# A nanobody against a DUF1993 protein from Hyphomonadaceae

A phenylalanine on one strand of the target, a DUF1993 domain-containing protein from Hyphomonadaceae, was the landmark of this site. Other hydrophobic side chains surrounded it, and the loops of the site carried several acidic residues. All structures and outcomes here were predicted computationally, and none was verified by experiment.

Target sequence: MTTPIYKSTVGVMIRQAEALQAIVAKGCEHLGGDADAFINERLTEDMLPFSFQIRAVCNSAWGNIEAIRAGQAGPPPDMEISTYAQLEALLAETIDNLKSITPEEIDGLLDKDLIFVLGDFKIPFKGLGFLTSFALPNFYFHVTTAYNLLRRKGVELGKRDFLGAMDMNMG

Starting nanobody: EVQLVESGGGLVQAGGSLRLSCVASGINAAHSVRAWYRQPPGNERDWVATIWLDITQAADSVKGRFTVSRDNAKNTLYLQMNSLEPEDTATYYCWDYTFKIWGQGTLVTVSS

Predicted structure:
């Protein structure tokens, strides 16, 4: 059983992260021996590299659920990542963790207070406002950036890859 | 190369004002999270103010007196410092959270 808010938050994150997982797998196949070097490539000089884009996807999804539970959010934690496979593993772990969340738990987080912290910079949120106005837009921003990095590198990707398994009413 | 260069420091009497600038080069810093920190002589580096998107925050010790702002066309972060006190004497540094880099610093001395 699912709820509208669960479907619109955790549900879309699972669907989109699974689509990204398939995109990243195509990337690995295309890049071959160049995959590990690719994780350091950037869309532009003033944007963070592919490795950060995947870390940020995971943090904006599972990391932000954990943050609401704890009452504090922040940027993706530092991680020692040197291989493409480590990014694939992180994404797989994130998908598994997202699937562990219940509709009841999300409902319980909507009115919870949290603070986004970056150094000494602090922004207060409620769980609902954080999920809908920061976490989800940020999630999609980084998914799209990762997609475009791979597509620019020559990986055969299109809108169908990005959309993944659409939630269709085949009734 | 990404560089941050501070300027505008100097000697000023208590009660006076200064505006510090931090020019970014090698990047378009319009979307960066950037901050001002200061290091008083013989002390640790303390947070002063941060701007993220259109949101600004300042440390309690400078709230109401210091204002952080930016000019995206000039790729520049500003710190407007009003009602300066001798305790504000420090080297002021620009910090970029995205690239995790510091500028070289600009010295502000406030005389009584």
């Amino acid at each position: 059983m699912t709820t509208p808010i669960y479907k619109s938050t955790v549900g879309v994150m699972i669907r989109q992260a699974e689509a990204l997982q398939a995109i990243v797998a195509k990337g690995c196949e295309h890049l071959g021996g160049d995959a590990d070097a690719f994780i350091n490539e950037r869309l532009t000089e003033d944007m963070l590299p592919f490795s950060f884009q995947i870390r940020a996807v995971c943090n904006s999804a599972w990391g932000n659920i954990e943050a609401i539970r704890a009452g504090q959010a922040g940027p993706p934690p530092d991680m020692e990542i040197s291989t493409y496979a480590q990014l694939e593993a992180l994404l797989a772990e994130t998908i598994d963790n997202l699937k562990s969340i219940t509709p009841e738990e999300i409902d319980g987080l909507l009115d919870k207070d949290l603070i986004f912290v970056l150094g000494d910079f602090k922004i207060p949120f409620k769980g609902l406002g954080f999920l809908t106005s920061f976490a989800l837009p940020n999630f999609y921003f980084h998914v799209t950036t990762a997609y475009n990095l791979l597509r620019r590198k020559g990986v055969e990707l299109g809108k169908r890859d990005f959309l993944g398994a659409m939630d269709m009413n085949m009734g | 190369e990404v560089q941050l260069v501070e300027s505008g420091g100097g000697l000023v009497q208590a009660g006076g004002s200064l505006r510090l600038s931090c020019v970014a080069s090698g990047i378009n810093a319009a979307h960066s999270v950037r901050a001002w920190y200061r290091q008083p002589p013989g002390n640790e580096r303390d947070w002063v103010a941060t701007i993220w998107l259109d949101i600004t925050q300042a440390a309690d010790s400078v709230k109401g007196r210091f204002t952080v702002s930016r000019d995206n066309a000039k790729n520049t972060l500003y710190l407007q410092m009003n009602s300066l006190e001798p305790e504000d004497t420090a080297t002021y540094y620009c910090w970029d959270y995205t690239f995790k880099i510091w500028g070289q610093g600009t010295l502000v001395t406030v005389s009584s």

Numbering ran sequentially along each chain, without an antibody scheme, making that phenylalanine F121. The binder's CDR2 gathered around it, while CDR1 and CDR3 both reached target D46 and L118. Each variant was made from the best design so far, the baseline, and compared with it.

## 1. K100R

Binder K100, in CDR3, formed a salt bridge with target D78. Changing it to arginine left predicted affinity about the same, and the mutation was not kept. R100 made the same bridge, so either cation apparently served.

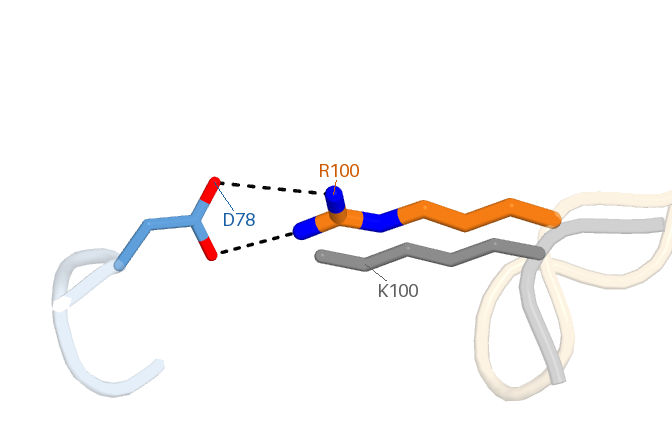
K100R is shown with target D78, with the old side chain in gray, the new one in orange and the target in blue. In every panel, a dashed line is a polar contact in that particular model; the text counts only contacts that most of the models share.

## 2. T50R and Y97W

T50 in the binder's CDR2 rested on target F121, and Y97 in CDR3 lay against target L118 and G119. Together, T50R and Y97W were predicted to impair binding. No reliable pose emerged. A long, charged arginine might have fitted poorly against F121, but this variant alone could not separate the mutations.

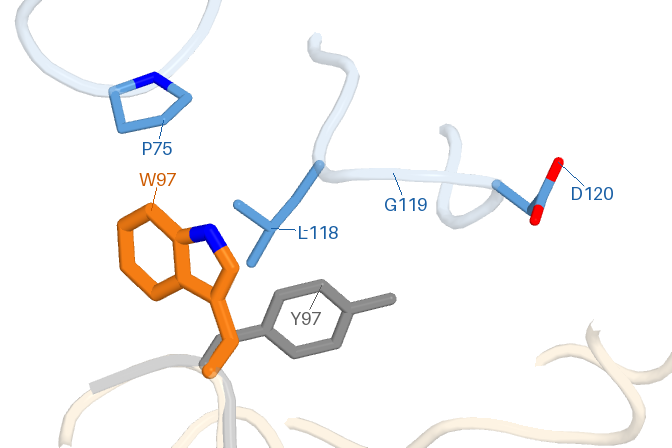
Y97W is overlaid on the earlier pose, with target P75, L118, G119 and D120.

## 3. W52R and L53F

Both mutations fell in CDR2, where W52 touched target F116, F121, I123 and F134, and L53 had no consistent partner. The modelled interaction got weaker, and the binder could not be placed with confidence. Putting a charge where an indole had covered a hydrophobic cluster seemed the likelier cause, although L53F came with it.

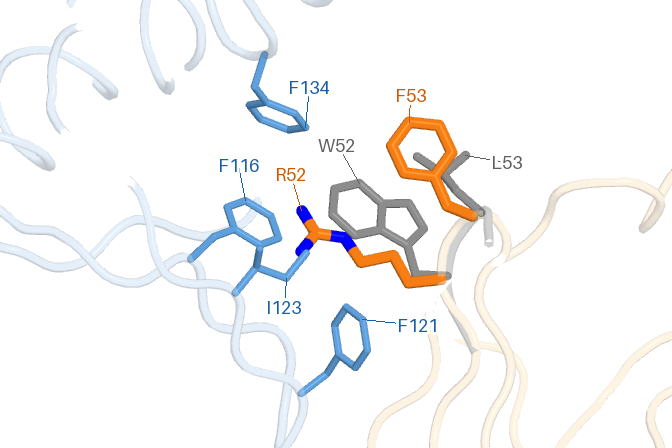
W52R and L53F are overlaid on the earlier pose, with target F116, F121, I123 and F134.

## 4. Y97W

This time binder Y97, against target L118 and G119, became tryptophan on its own. Predicted affinity rose, and the variant became the baseline. W97 touched the same two residues, perhaps covering the leucine and the glycine backbone more fully with its broader ring. The result also implicated T50R in the loss seen in variant 2.

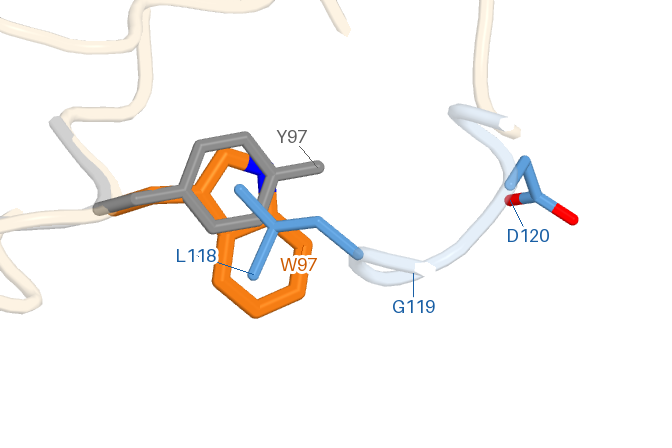
Y97W is shown with target L118, G119 and D120.

## 5. H31Y

H31 in CDR1 had no lasting contact with the target. With tyrosine there, the modelled interaction was essentially unchanged, and the baseline stood. Y31 only grazed target D46, probably too lightly to matter.

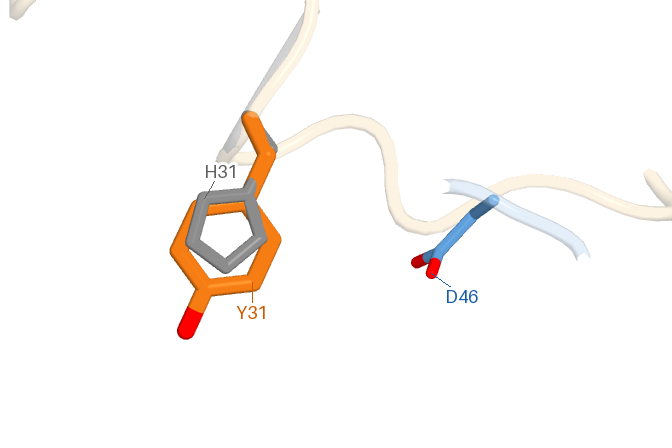
H31Y is shown with target D46.

## 6. K100A

K100A cut back the binder lysine that paired with target D78. Predicted affinity fell, and the pose became uncertain. Since arginine had been tolerated, the likely requirement was a positive charge on a side chain long enough to reach the aspartate.

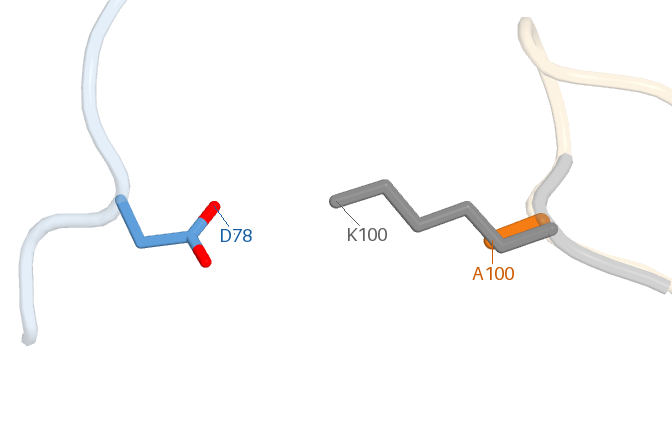
K100A is shown with target D78.

## 7. V33P

Proline replaced V33, a CDR1 residue that leaned on target L118. The mutation was predicted to improve binding and was carried forward. P33 met the same leucine, so the contacts did not explain the gain. Proline may have steadied the backbone while preserving a small nonpolar surface.

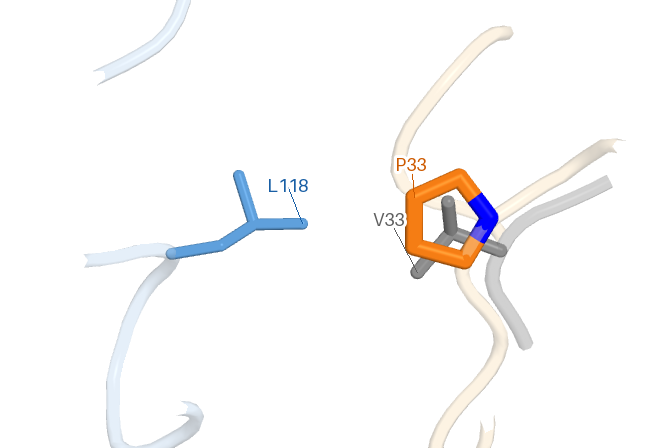
V33P is shown with target L118.

## 8. G26R and S32G

These mutations changed two CDR1 residues, neither in regular contact with the target. The modelled interaction got stronger, and both entered the baseline. R26 now lay against target E45, while G32 still had no partner. Arginine plausibly suited this acidic loop, though no salt bridge appeared, and glycine may have let CDR1 adjust. Their contributions could not be separated.

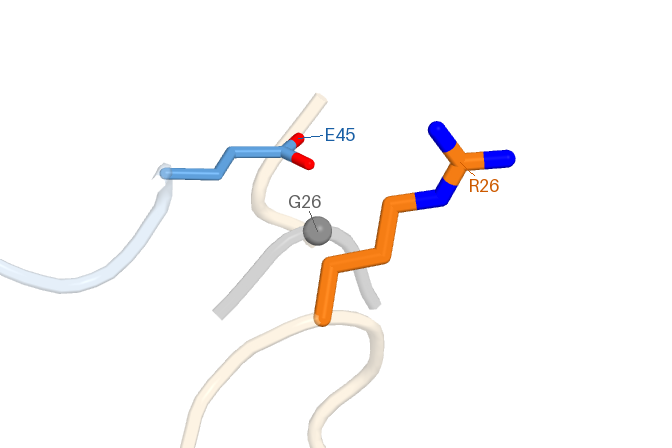
G26R is shown with target E45.

## 9. I55V

In the baseline, I55 of CDR2 touched target F121 and I123. Shortening it to valine lowered predicted affinity. V55 kept F121 but lost I123, suggesting that isoleucine's extra carbon was needed to span both.

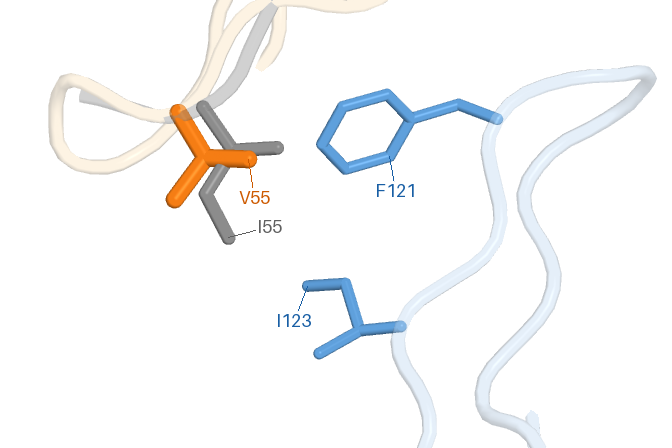
I55V is shown with target F121 and I123.

## 10. Q57M and W97Q

Binder Q57, in CDR2, sat against target F121 and hydrogen-bonded to the backbone of target K122, while binder W97 covered target L118 and G119. With Q57M and W97Q, the modelled interaction got far weaker. M57 touched F121 and K122 without the hydrogen bond, and Q97 retained only L118. Losing the amide at one position, the aromatic face at the other, or both could have been responsible.

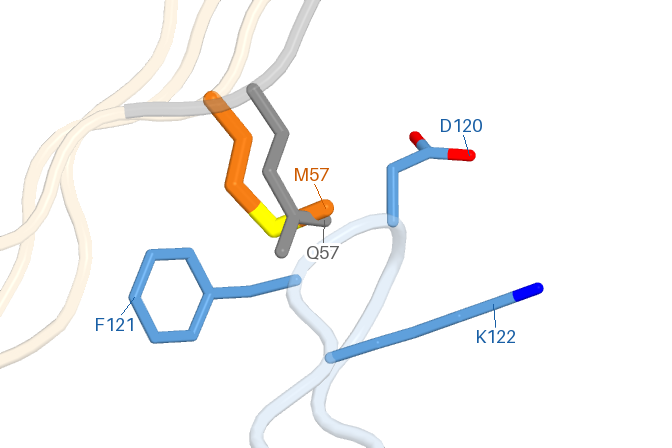
Q57M is shown with target D120, F121 and K122.

## 11. F99K

The ring of F99 in CDR3 lay across target D46 and L48. Lysine in its place was predicted to impair binding. K99 kept the D46 contact and hydrogen-bonded to the backbone of target E45, but it lost L48 and approached target R42. Charge repulsion and lost hydrophobic contact probably outweighed the new bond.

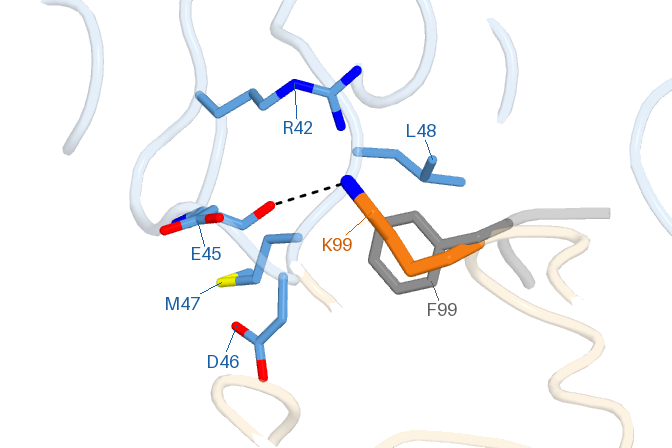
F99K is shown with target R42, E45, D46, M47 and L48.

## 12. N28Y and Q57D

N28 in CDR1 made a backbone hydrogen bond with target D46, and binder Q57 engaged target F121 and the K122 backbone. When they became tyrosine and aspartate, predicted affinity fell sharply. Y28 still touched D46 and D57 still touched F121, but both hydrogen bonds were gone. Aspartate, shorter than glutamine and lacking its donor group, was a plausible culprit, though either mutation could have contributed.

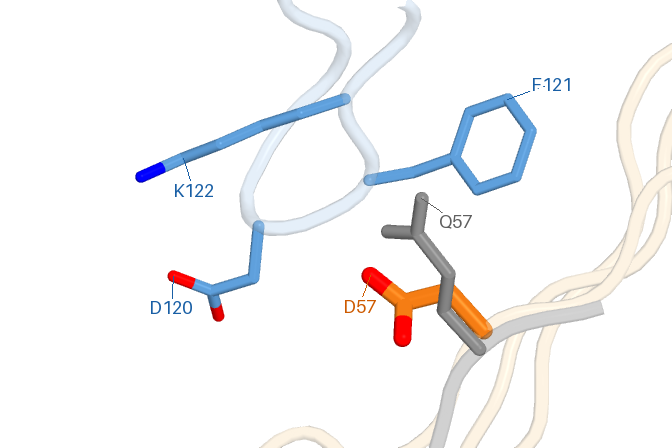
Q57D is shown with target D120, F121 and K122.

## 13. R26H and F99K

Here histidine replaced binder R26, next to target E45, and lysine replaced binder F99, on target D46 and L48. The modelled interaction weakened. H26 merely brushed E45 and D46, and K99 again bonded to the E45 backbone, lost L48 and sat near target R42. Added contacts from binder I27 to target D46 and binder Q57 to target K122 did not compensate. F99K had been unfavorable alone, so the effect of R26H remained unclear.

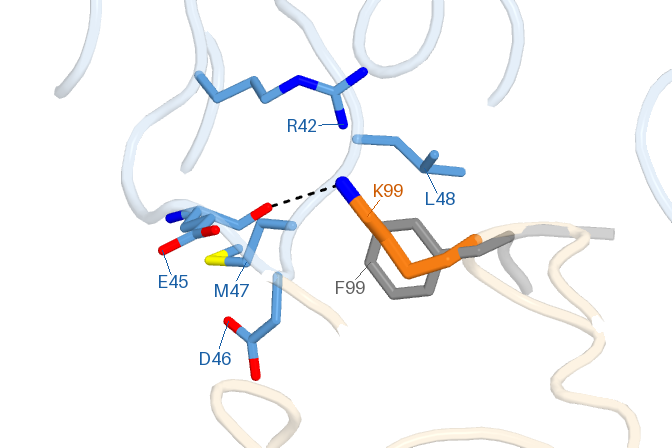
F99K is shown with target R42 and the loop from E45 to L48.

## 14. W52F and T98Y

This variant shrank binder W52, which spanned target F116, F121, I123 and F134, and enlarged T98 of CDR3, which touched target L48. Predicted affinity dropped. The binder's new phenylalanine reached only F121 and I123. Y98 met M47, L48 and F52 of the target and hydrogen-bonded to the L48 backbone. Poorer coverage of the hydrophobic cluster probably outweighed these additions, although neither mutation was tried alone.

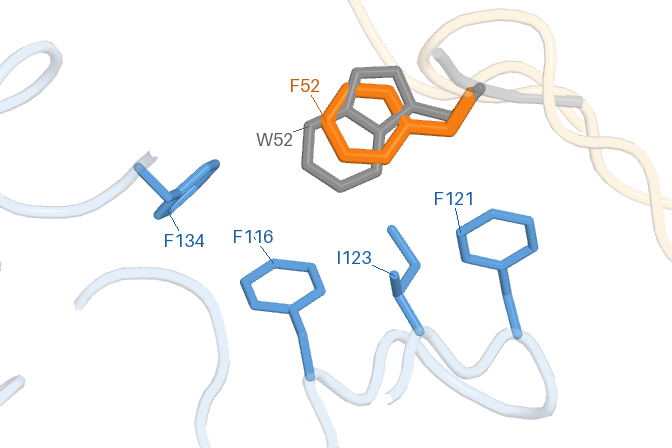
W52F is shown with target F116, F121, I123 and F134.

## 15. F99Y

F99Y added a hydroxyl to the binder ring lying on target D46 and L48. It was predicted to impair binding. Y99 stayed on D46 and hydrogen-bonded to its backbone, but no longer touched L48. As with lysine, a polar bond seemed a poor exchange for the leucine contact.

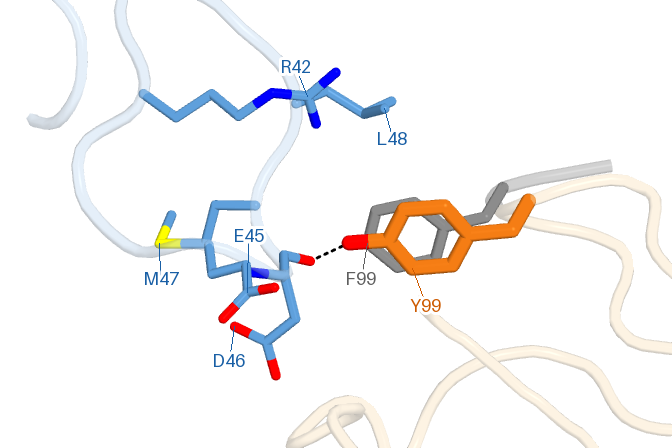
F99Y is shown with target R42, E45, D46, M47 and L48.

## 16. W97Y

Binder W97, over target L118 and G119, was returned to tyrosine. Predicted affinity held about level, and tryptophan stayed in the baseline. Y97 touched only L118. The contacts did not explain why the advantage seen in variant 4 had faded, but the intervening CDR1 mutations may have made ring size less important.

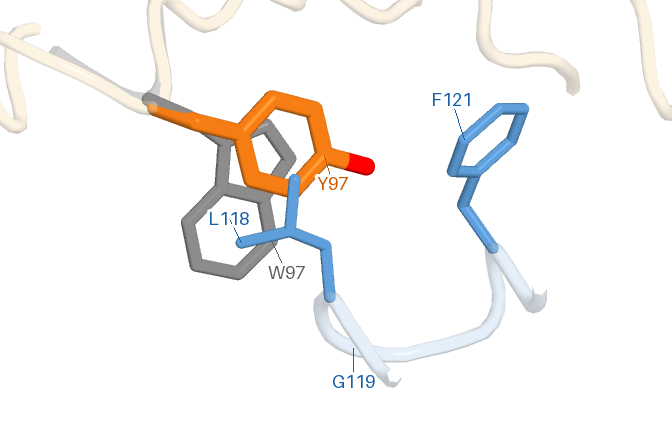
W97Y is shown with target L118, G119 and F121.

## 17. Q57Y

Tyrosine replaced binder Q57, the residue touching target F121 and bonded to the target's K122 backbone. The modelled interaction became much weaker. Y57 contacted target D120, F121 and K122 but made no hydrogen bond. This single mutation isolated the position, and all three replacements tried there shared the missing bond, suggesting that it mattered more than added surface.

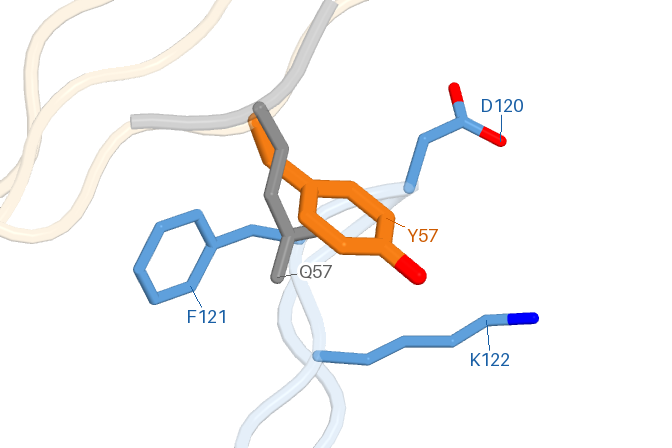
Q57Y is shown with target D120, F121 and K122.

## 18. L53F and W97Y

Binder L53, by now just skimming target I123, became phenylalanine, and binder W97, on target L118 and G119, became tyrosine. The modelled interaction hardly changed, and neither mutation was kept. F53 found no stable contact, and Y97 again touched only L118. The tolerance of L53F here supported W52R as the main problem in variant 3.

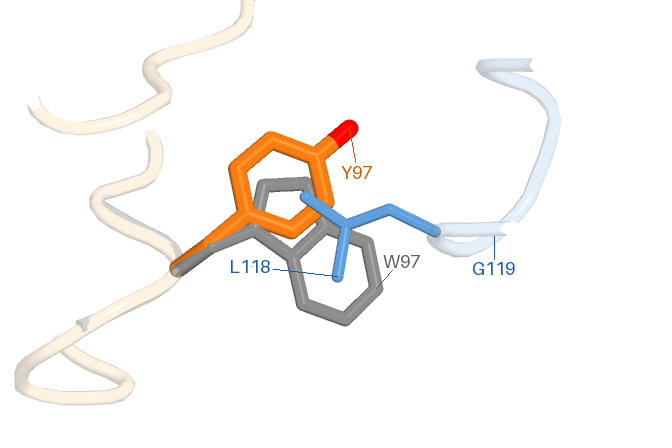
W97Y is shown with target L118 and G119.

## The best design and what the target favored

Variant 8 was the best overall, carrying G26R, S32G, V33P and Y97W. Its predicted affinity was far above that of the starting nanobody, although confidence in the modelled interface was only moderate.

Final nanobody: EVQLVESGGGLVQAGGSLRLSCVASRINAAHGPRAWYRQPPGNERDWVATIWLDITQAADSVKGRFTVSRDNAKNTLYLQMNSLEPEDTATYYCWDWTFKIWGQGTLVTVSS

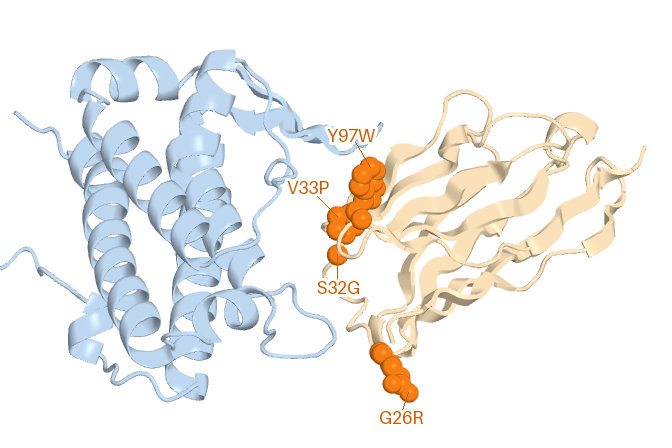
The final complex is shown with the target in pale blue, the binder in pale orange and the side chains that differ from the start as orange spheres.

Around target F121, the predictions favored a CDR2 combining hydrophobic coverage with a backbone hydrogen bond: tryptophan at 52 to span the cluster, isoleucine at 55 to reach target I123 and, most clearly, glutamine at 57 to bond to target K122. In CDR3 they favored an aromatic ring at 97 against target L118, phenylalanine at 99 against target L48, and lysine or arginine at 100 for target D78. In CDR1 they preferred proline at 33, along with the pairing of arginine at 26 and glycine at 32.

The predictions argued against bringing arginine into the hydrophobic cluster from binder positions 50 or 52, shortening the side chains that covered it, placing lysine near target R42, or removing the charge at binder position 100. They also discouraged trading away the K122 backbone bond or the L48 contact of binder F99, even when new contacts appeared in return.